Biochemist: A lysine on one of the target's loops stands out, with polar side chains from both binder helices gathered around it. The target is a PaaI family thioesterase from Pseudomonadota, possibly just one domain, with this sequence: MAFSGLDLANAIKARKNPLPLPPWVEHMRVHEENLVHTVEPGRIGSTWMPGKQFSLPDGYVQGGLLTALADGGQWLTIATTLDALEAWVTLDLHIRFVRPIKAGEQVEIESRVLNRSKTSAILETTFTRADGKLAAKVTGGWSKSETRNVVALQPE

The minibinder starts as: SLEEKLKELLNELIILLKFLPYLIEQLKKSPGNPKLRKQYIKYIKRAIKAIDEQIKEIEEVVKKIKKE

Predicted structure:
Amino acid sequence: MAFSGLDLANAIKARKNPLPLPPWVEHMRVHEENLVHTVEPGRIGSTWMPGKQFSLPDGYVQGGLLTALADGGQWLTIATTLDALEAWVTLDLHIRFVRPIKAGEQVEIESRVLNRSKTSAILETTFTRADGKLAAKVTGGWSKSETRNVVALQPE
Amino acid sequence: SLEEKLKELLNELIILLKFLPYLIEQLKKSPGNPKLRKQYIKYIKRAIKAIDEQIKEIEEVVKKIKKE
Repeated sequence: MAFSGLDLANAIKARKNPLPLPPWVEHMRVHEENLVHTVEPGRIGSTWMPGKQFSLPDGYVQGGLLTALADGGQWLTIATTLDALEAWVTLDLHIRFVRPIKAGEQVEIESRVLNRSKTSAILETTFTRADGKLAAKVTGGWSKSETRNVVALQPE
Repeated sequence: SLEEKLKELLNELIILLKFLPYLIEQLKKSPGNPKLRKQYIKYIKRAIKAIDEQIKEIEEVVKKIKKE
């Protein structure tokens, strides 16, 4: 049986990801603070406890950084629909900020595939505060890439 | 329960055992790129070590089940 995107997502949920982390994920400690708890084909759920490295001086999470988390979460969510890993790249991400997020407070993140063809996908991510209120929503457009290999190892 | 823990560990081992052939296929697809090939070999070795550690963890849980 081939190593699938669902296998990768389940390894991440188990905190035993066998692939190297993107450097920005490692530097920002995303893998330590954003913990995947739900893995289904086309759907990823996680609980994120944002640290101070995500915040403005007043303690609120800088909104643009939510887009980076959505980007990574949507990629993994697409991967859960693939029989084998293949390259998919972001074409666009549109974010709507609804309510502020404070660093140190729990956020539920959910990404879902809304539509997927062999070469394109549309996804949605929601950021929900601990009080159950929506903080942000990201719609993403994605394309299969024949030339990129976003999961391959790079020479050190 | 210990039995549920064991089931989880076995499922994780299966994932690791799938990952090793994936790395071997990536190595096969990289002729003429010695830096990339060295990286895949490094990760093959890491995957083997991770499998060994997973088996040891499974053995420890089995020992605990025997004591119950």

Structural biologist: That lysine is the target's K16. All the structures and binding outcomes we discuss come from computation, not measurement. Each step mutates the baseline, the best binder so far.

Biochemist: Take L to F at position 36, on the second helix, where leucine only grazes the target's L153 and P155. Would it be worth keeping?

Structural biologist: Not especially; predicted binding barely changes, so the baseline stays. The ring merely brushes the target's N149, suggesting a peripheral position.

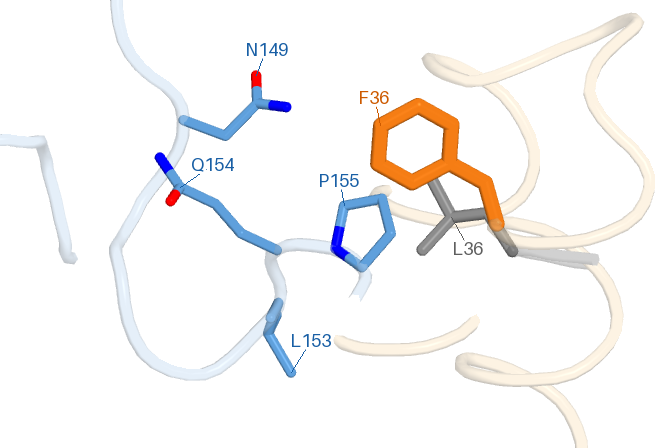
L to F at position 36 near target N149, L153 and P155, with the old side chain gray, the new one orange and target residues blue. These views use one predicted model apiece and draw its polar contacts as dashes; the text goes by what most predictions agree on, which may be fewer bonds.

Biochemist: On the first helix, I15 rests against the target's D7 and N10, while K18 lies along its M1 and F3 and forms a salt bridge with D7. Do I to V at position 15 and K to Y at position 18 favour binding?

Structural biologist: They strongly disfavour it in the prediction, and no reliable complex emerges. Valine is shorter and tyrosine lacks the positive charge; either could be responsible.

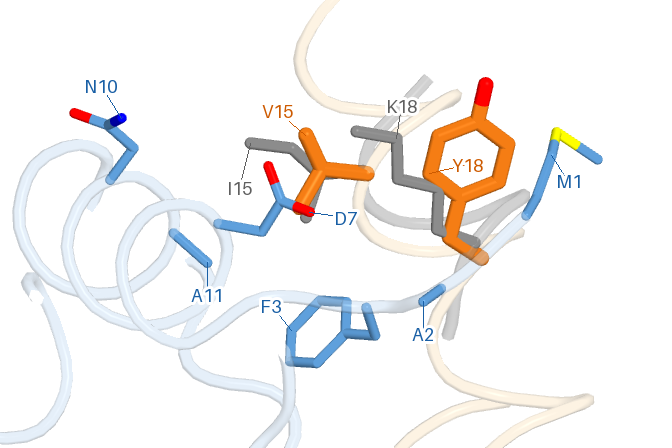
I to V at position 15 and K to Y at position 18, near target F3, D7 and N10.

Biochemist: Suppose we introduce E to D at position 12 and Y to E at position 22. E12 touches the target's A14 and pairs with its K16; Y22 leans on its F3 and L85.

Structural biologist: Predicted binding weakens sharply, with no dependable placement. Aspartate may fall short of the lysine, or glutamate may be unsuited to that hydrophobic patch.

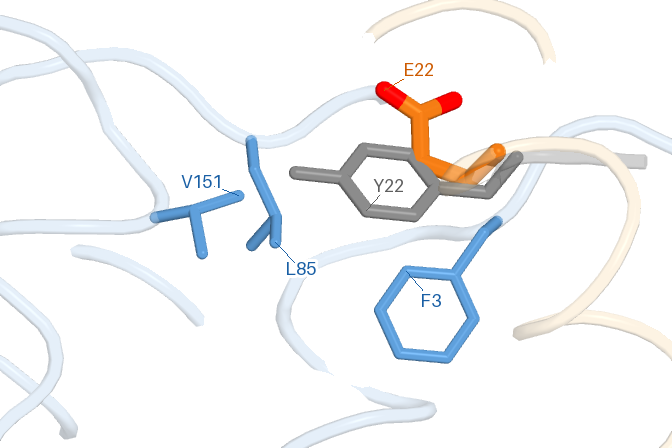
Y to E at position 22, near target F3 and L85.

Biochemist: Would F to N at position 19 with K to E at position 42 be worth adopting? F19 sits against the target's F3, P18 and L19, and K42 pairs with its E156.

Structural biologist: No, modelled binding declines. The binder shifts, asparagine keeps the target's F3 and P18 but loses L19, and the salt bridge at 42 disappears. Lost hydrophobic surface and the reversed charge are both plausible causes.

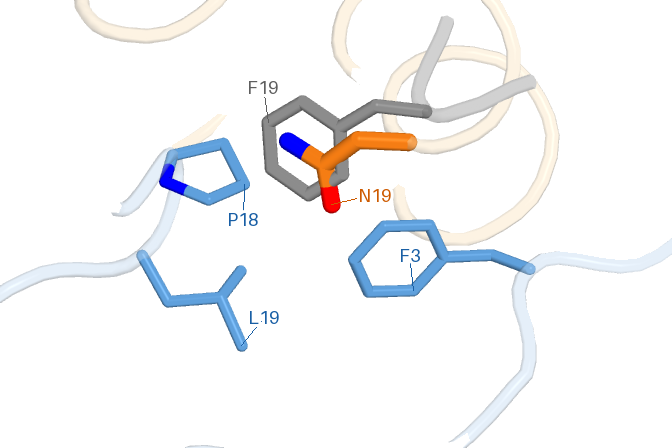
F to N at position 19, near target F3, P18 and L19.

Biochemist: Do L to W at position 9 and K to R at position 18 help or hurt? L9 hardly reaches the target's K16, and K18 still pairs with its D7.

Structural biologist: They are predicted to hurt badly, leaving no credible bound position. Arginine preserves the charge, so its larger head or the bulky tryptophan may be the trouble.

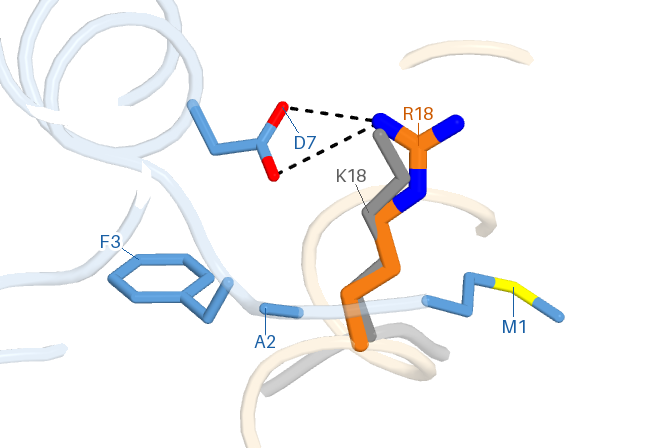
K to R at position 18, near target M1, F3 and D7.

Biochemist: What happens with I to Y at position 15 and Y to H at position 22? The old residues meet the target's D7 and N10, and its F3 and L85, respectively.

Structural biologist: Binding is expected to become far weaker, and the model cannot place the binder with confidence. Tyrosine might crowd the target's helix, while histidine offers less hydrophobic surface.

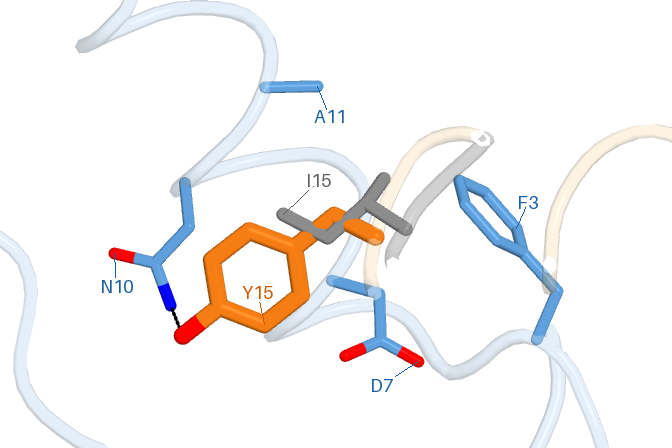
I to Y at position 15, near target D7, N10 and A11.

Biochemist: Is F to Y at position 19 with A to L at position 47 worth keeping? F19 contacts the target's F3, P18 and L19; A47 has no consistent partner.

Structural biologist: Yes, predicted binding improves, and this becomes the baseline. Tyrosine retains those contacts and hydrogen bonds to the target's N17, while leucine reaches its P18. The binder also shifts, moving its Y40 from the target's L153 to N149 and V151. Either mutation could help by engaging the lysine's loop more fully.

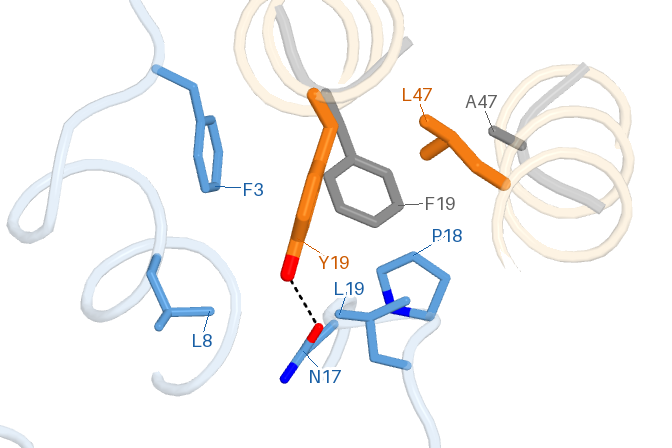
F to Y at position 19 and A to L at position 47, near target F3, N17, P18 and L19.

Biochemist: Q39 now touches the target's E156, and E57 forms a salt bridge with its K16. Do Q to H at position 39 and E to Q at position 57 favour binding?

Structural biologist: They disfavour it, by prediction. Histidine finds no lasting contact, and glutamine only hydrogen bonds to the target's K16. Losing the charge attraction may matter, though the mutations cannot be separated.

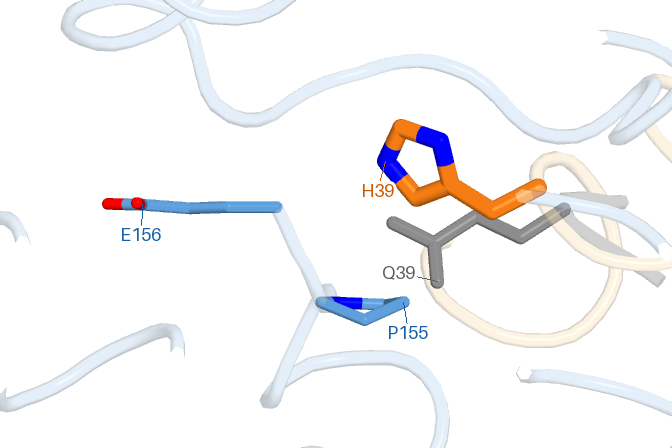
Q to H at position 39, near target P155 and E156.

Biochemist: Suppose we try R to K at position 46 and Q to D at position 54. R46 hydrogen bonds to the backbone of the target's P18 and touches its P20; Q54 hydrogen bonds to its K16.

Structural biologist: Modelled binding weakens. The new lysine rests on the target's P18 without the backbone bond, and aspartate forms a salt bridge with its K16. That extra charge pairing evidently does not guarantee a gain.

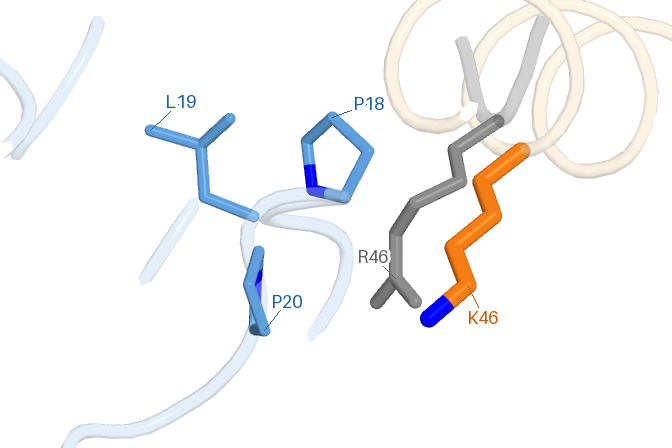
R to K at position 46, near target P18, L19 and P20.

Biochemist: Would you adopt I to M at position 15 with K to H at position 18? Both old residues meet the target's D7, and K18 also its M1 and F3.

Structural biologist: No, predicted binding falls steeply, with no trustworthy complex. Histidine is short and mostly neutral, a doubtful partner for aspartate, but the flexible methionine could contribute too.

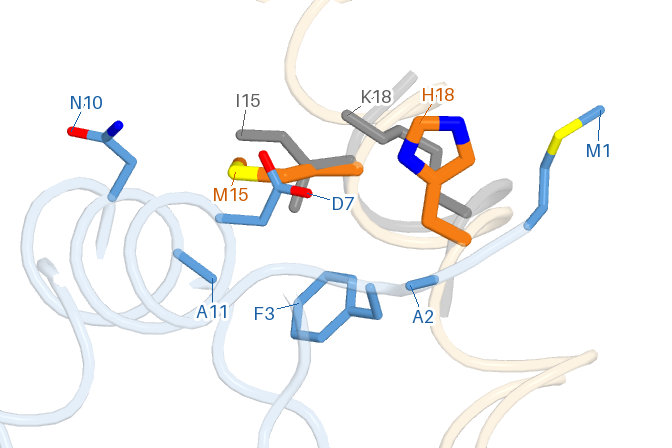
I to M at position 15 and K to H at position 18, near target M1, F3 and D7.

Biochemist: Does Q to K at position 54, replacing that hydrogen bond partner of the target's K16, favour binding?

Structural biologist: It heavily disfavours it in the model, which finds no convincing arrangement. A positive charge beside the target's lysine probably repels it.

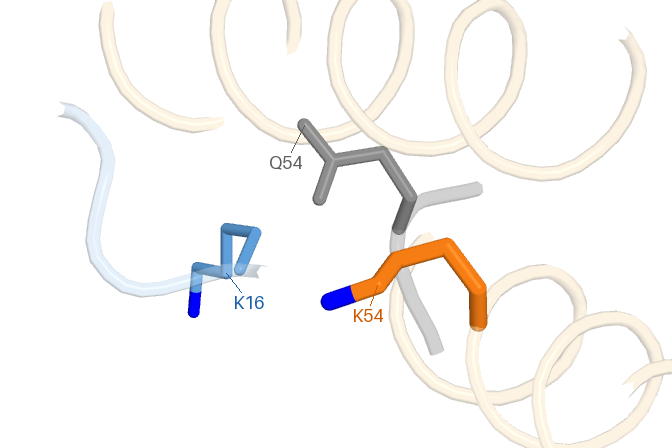
Q to K at position 54, near target K16.

Biochemist: Suppose R to K at position 46 comes with A to I at position 50. R46 holds the target's P18 backbone and touches its P20; A50 touches its P18.

Structural biologist: Predicted binding improves greatly, giving a new baseline. K46 again lies on the target's P18, and isoleucine spans its K16 and P18. A larger hydrophobic side chain plausibly fills space against the proline ring and the lysine's carbon chain, although neither mutation appears alone.

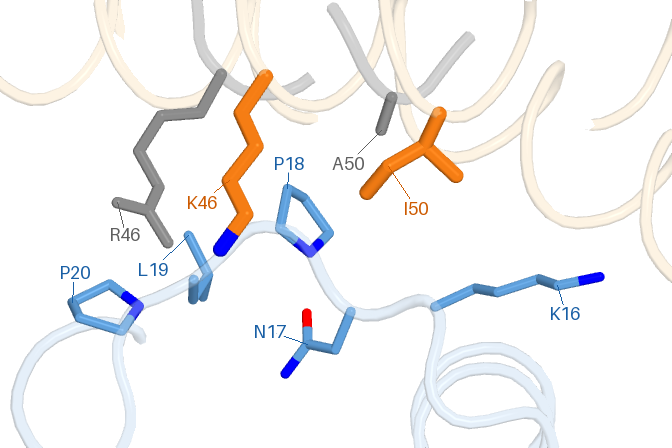
R to K at position 46 and A to I at position 50, near target K16, P18 and P20.

Biochemist: Are Y to R at position 19 and Y to W at position 43 worth keeping? Y19 touches the target's F3, L8 and P18 and hydrogen bonds to N17; Y43 covers its L19 and P20.

Structural biologist: No, computed binding drops drastically and the placement becomes unreliable. Arginine would bring charge into largely hydrophobic surroundings, and tryptophan may be too large.

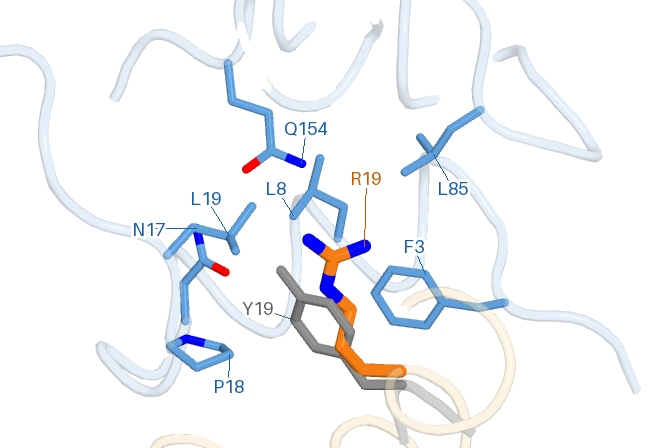
Y to R at position 19, overlaid on the earlier design's pose, near target F3, L8, N17 and P18.

Biochemist: P34 makes no regular contact with the target. Does P to S at position 34 favour binding or disfavour it?

Structural biologist: Neither, the prediction suggests, and the baseline stands. Serine stays clear of the target too, which probably explains the indifference.

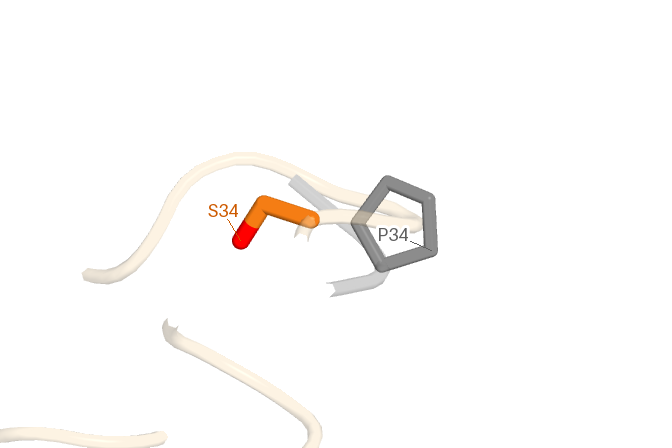
P to S at position 34, with no target residue near enough to draw.

Biochemist: What would K to F at position 18 do? Here the lysine touches the target's M1 and pairs with its D7.

Structural biologist: Predicted binding becomes much weaker, without a credible complex. This single mutation shows that the lysine matters. With the tyrosine, arginine and histidine variants, it suggests a need for both positive charge and a slender shape, though those came with other mutations.

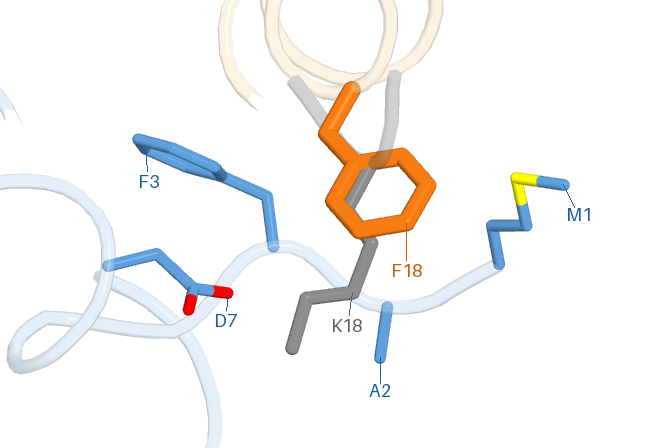
K to F at position 18, near target M1, F3 and D7.

Biochemist: Q54 now lies against the target's K16 as well as hydrogen bonding to it. Is Q to T at position 54 worth adopting?

Structural biologist: Yes, modelled binding improves, and the baseline takes it. Threonine keeps the hydrogen bond, and the binder's L16 now touches the target's K16. A compact, neutral partner may let that lysine settle better.

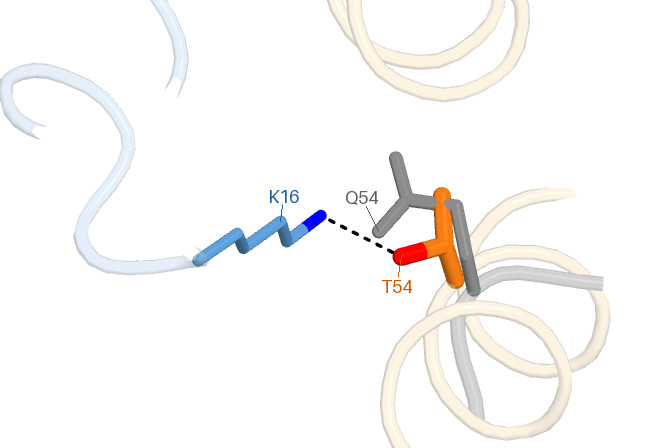
Q to T at position 54, near target K16.

Biochemist: Does E to V at position 12 favour binding? The glutamate touches the target's A14 and forms a salt bridge with its K16.

Structural biologist: It is predicted to disfavour it severely. Valine touches both, but the salt bridge is gone, and the binder's Y19 loses its hydrogen bond to the target's N17. The charge pair probably helps position the first helix.

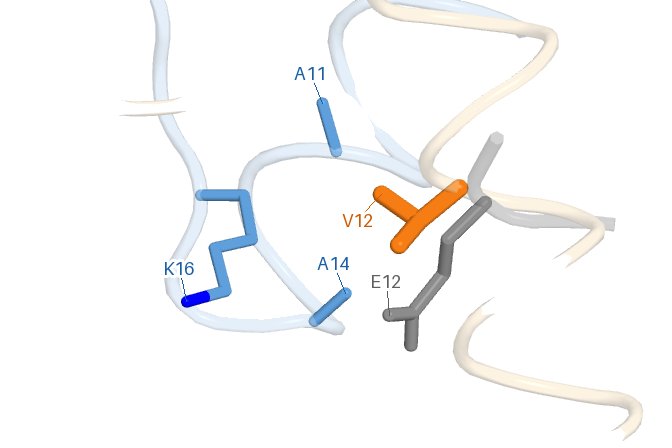
E to V at position 12, near target A14 and K16.

Biochemist: Suppose Y to L at position 43 is introduced, where the ring covers the target's L19 and P20.

Structural biologist: Expected binding weakens. Leucine reaches the target's P18, L19 and L153 but leaves P20. The flat ring may suit that proline better, though the contacts alone don't settle it.

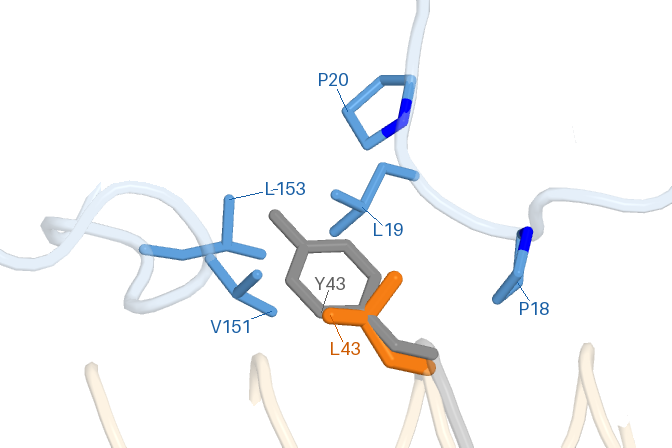
Y to L at position 43, near target P18, L19, P20 and L153.

Biochemist: Which design comes out best?

Structural biologist: The baseline carrying Y19, K46, L47, I50 and T54. It is predicted to bind far better than the start, with a confidently modelled interface: SLEEKLKELLNELIILLKYLPYLIEQLKKSPGNPKLRKQYIKYIKKLIKIIDETIKEIEEVVKKIKKE

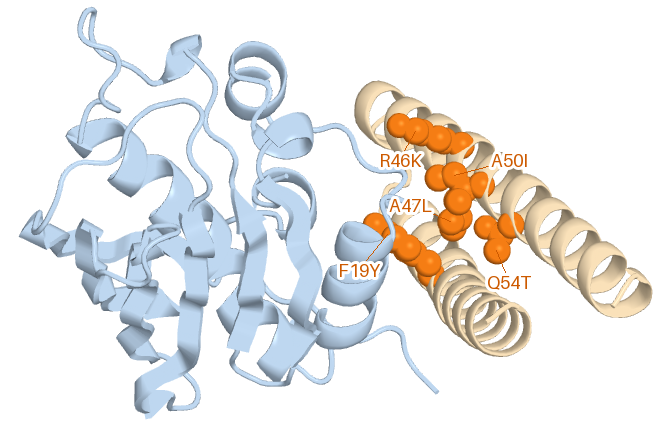
The final complex, target pale blue and binder pale orange, with side chains that differ from the start as orange spheres.

Biochemist: So what does this target want from a binder?

Structural biologist: The predictions favour surrounding the target's K16 with glutamates at binder positions 12 and 57, a small neutral hydrogen bonder at 54, and hydrophobic L16 and I50. The adjoining loop suits aliphatic bulk at 47 and 50 against the target's P18, with K46 alongside, and tyrosines at 19 and 43. Near the target's N-terminus, they favour lysine at 18 for its D7, while I15 and Y22 seem worth preserving.

The clearest preferences, from single mutations, are for the binder's E12, K18, Y43 and T54; the others rest on paired mutations or contacts alone. Positions 34 and 36 look tolerant. The predictions argue against a positive charge at 54, replacing the charges at 12 or 18 with hydrophobic side chains, and trading the ring at 43 for leucine.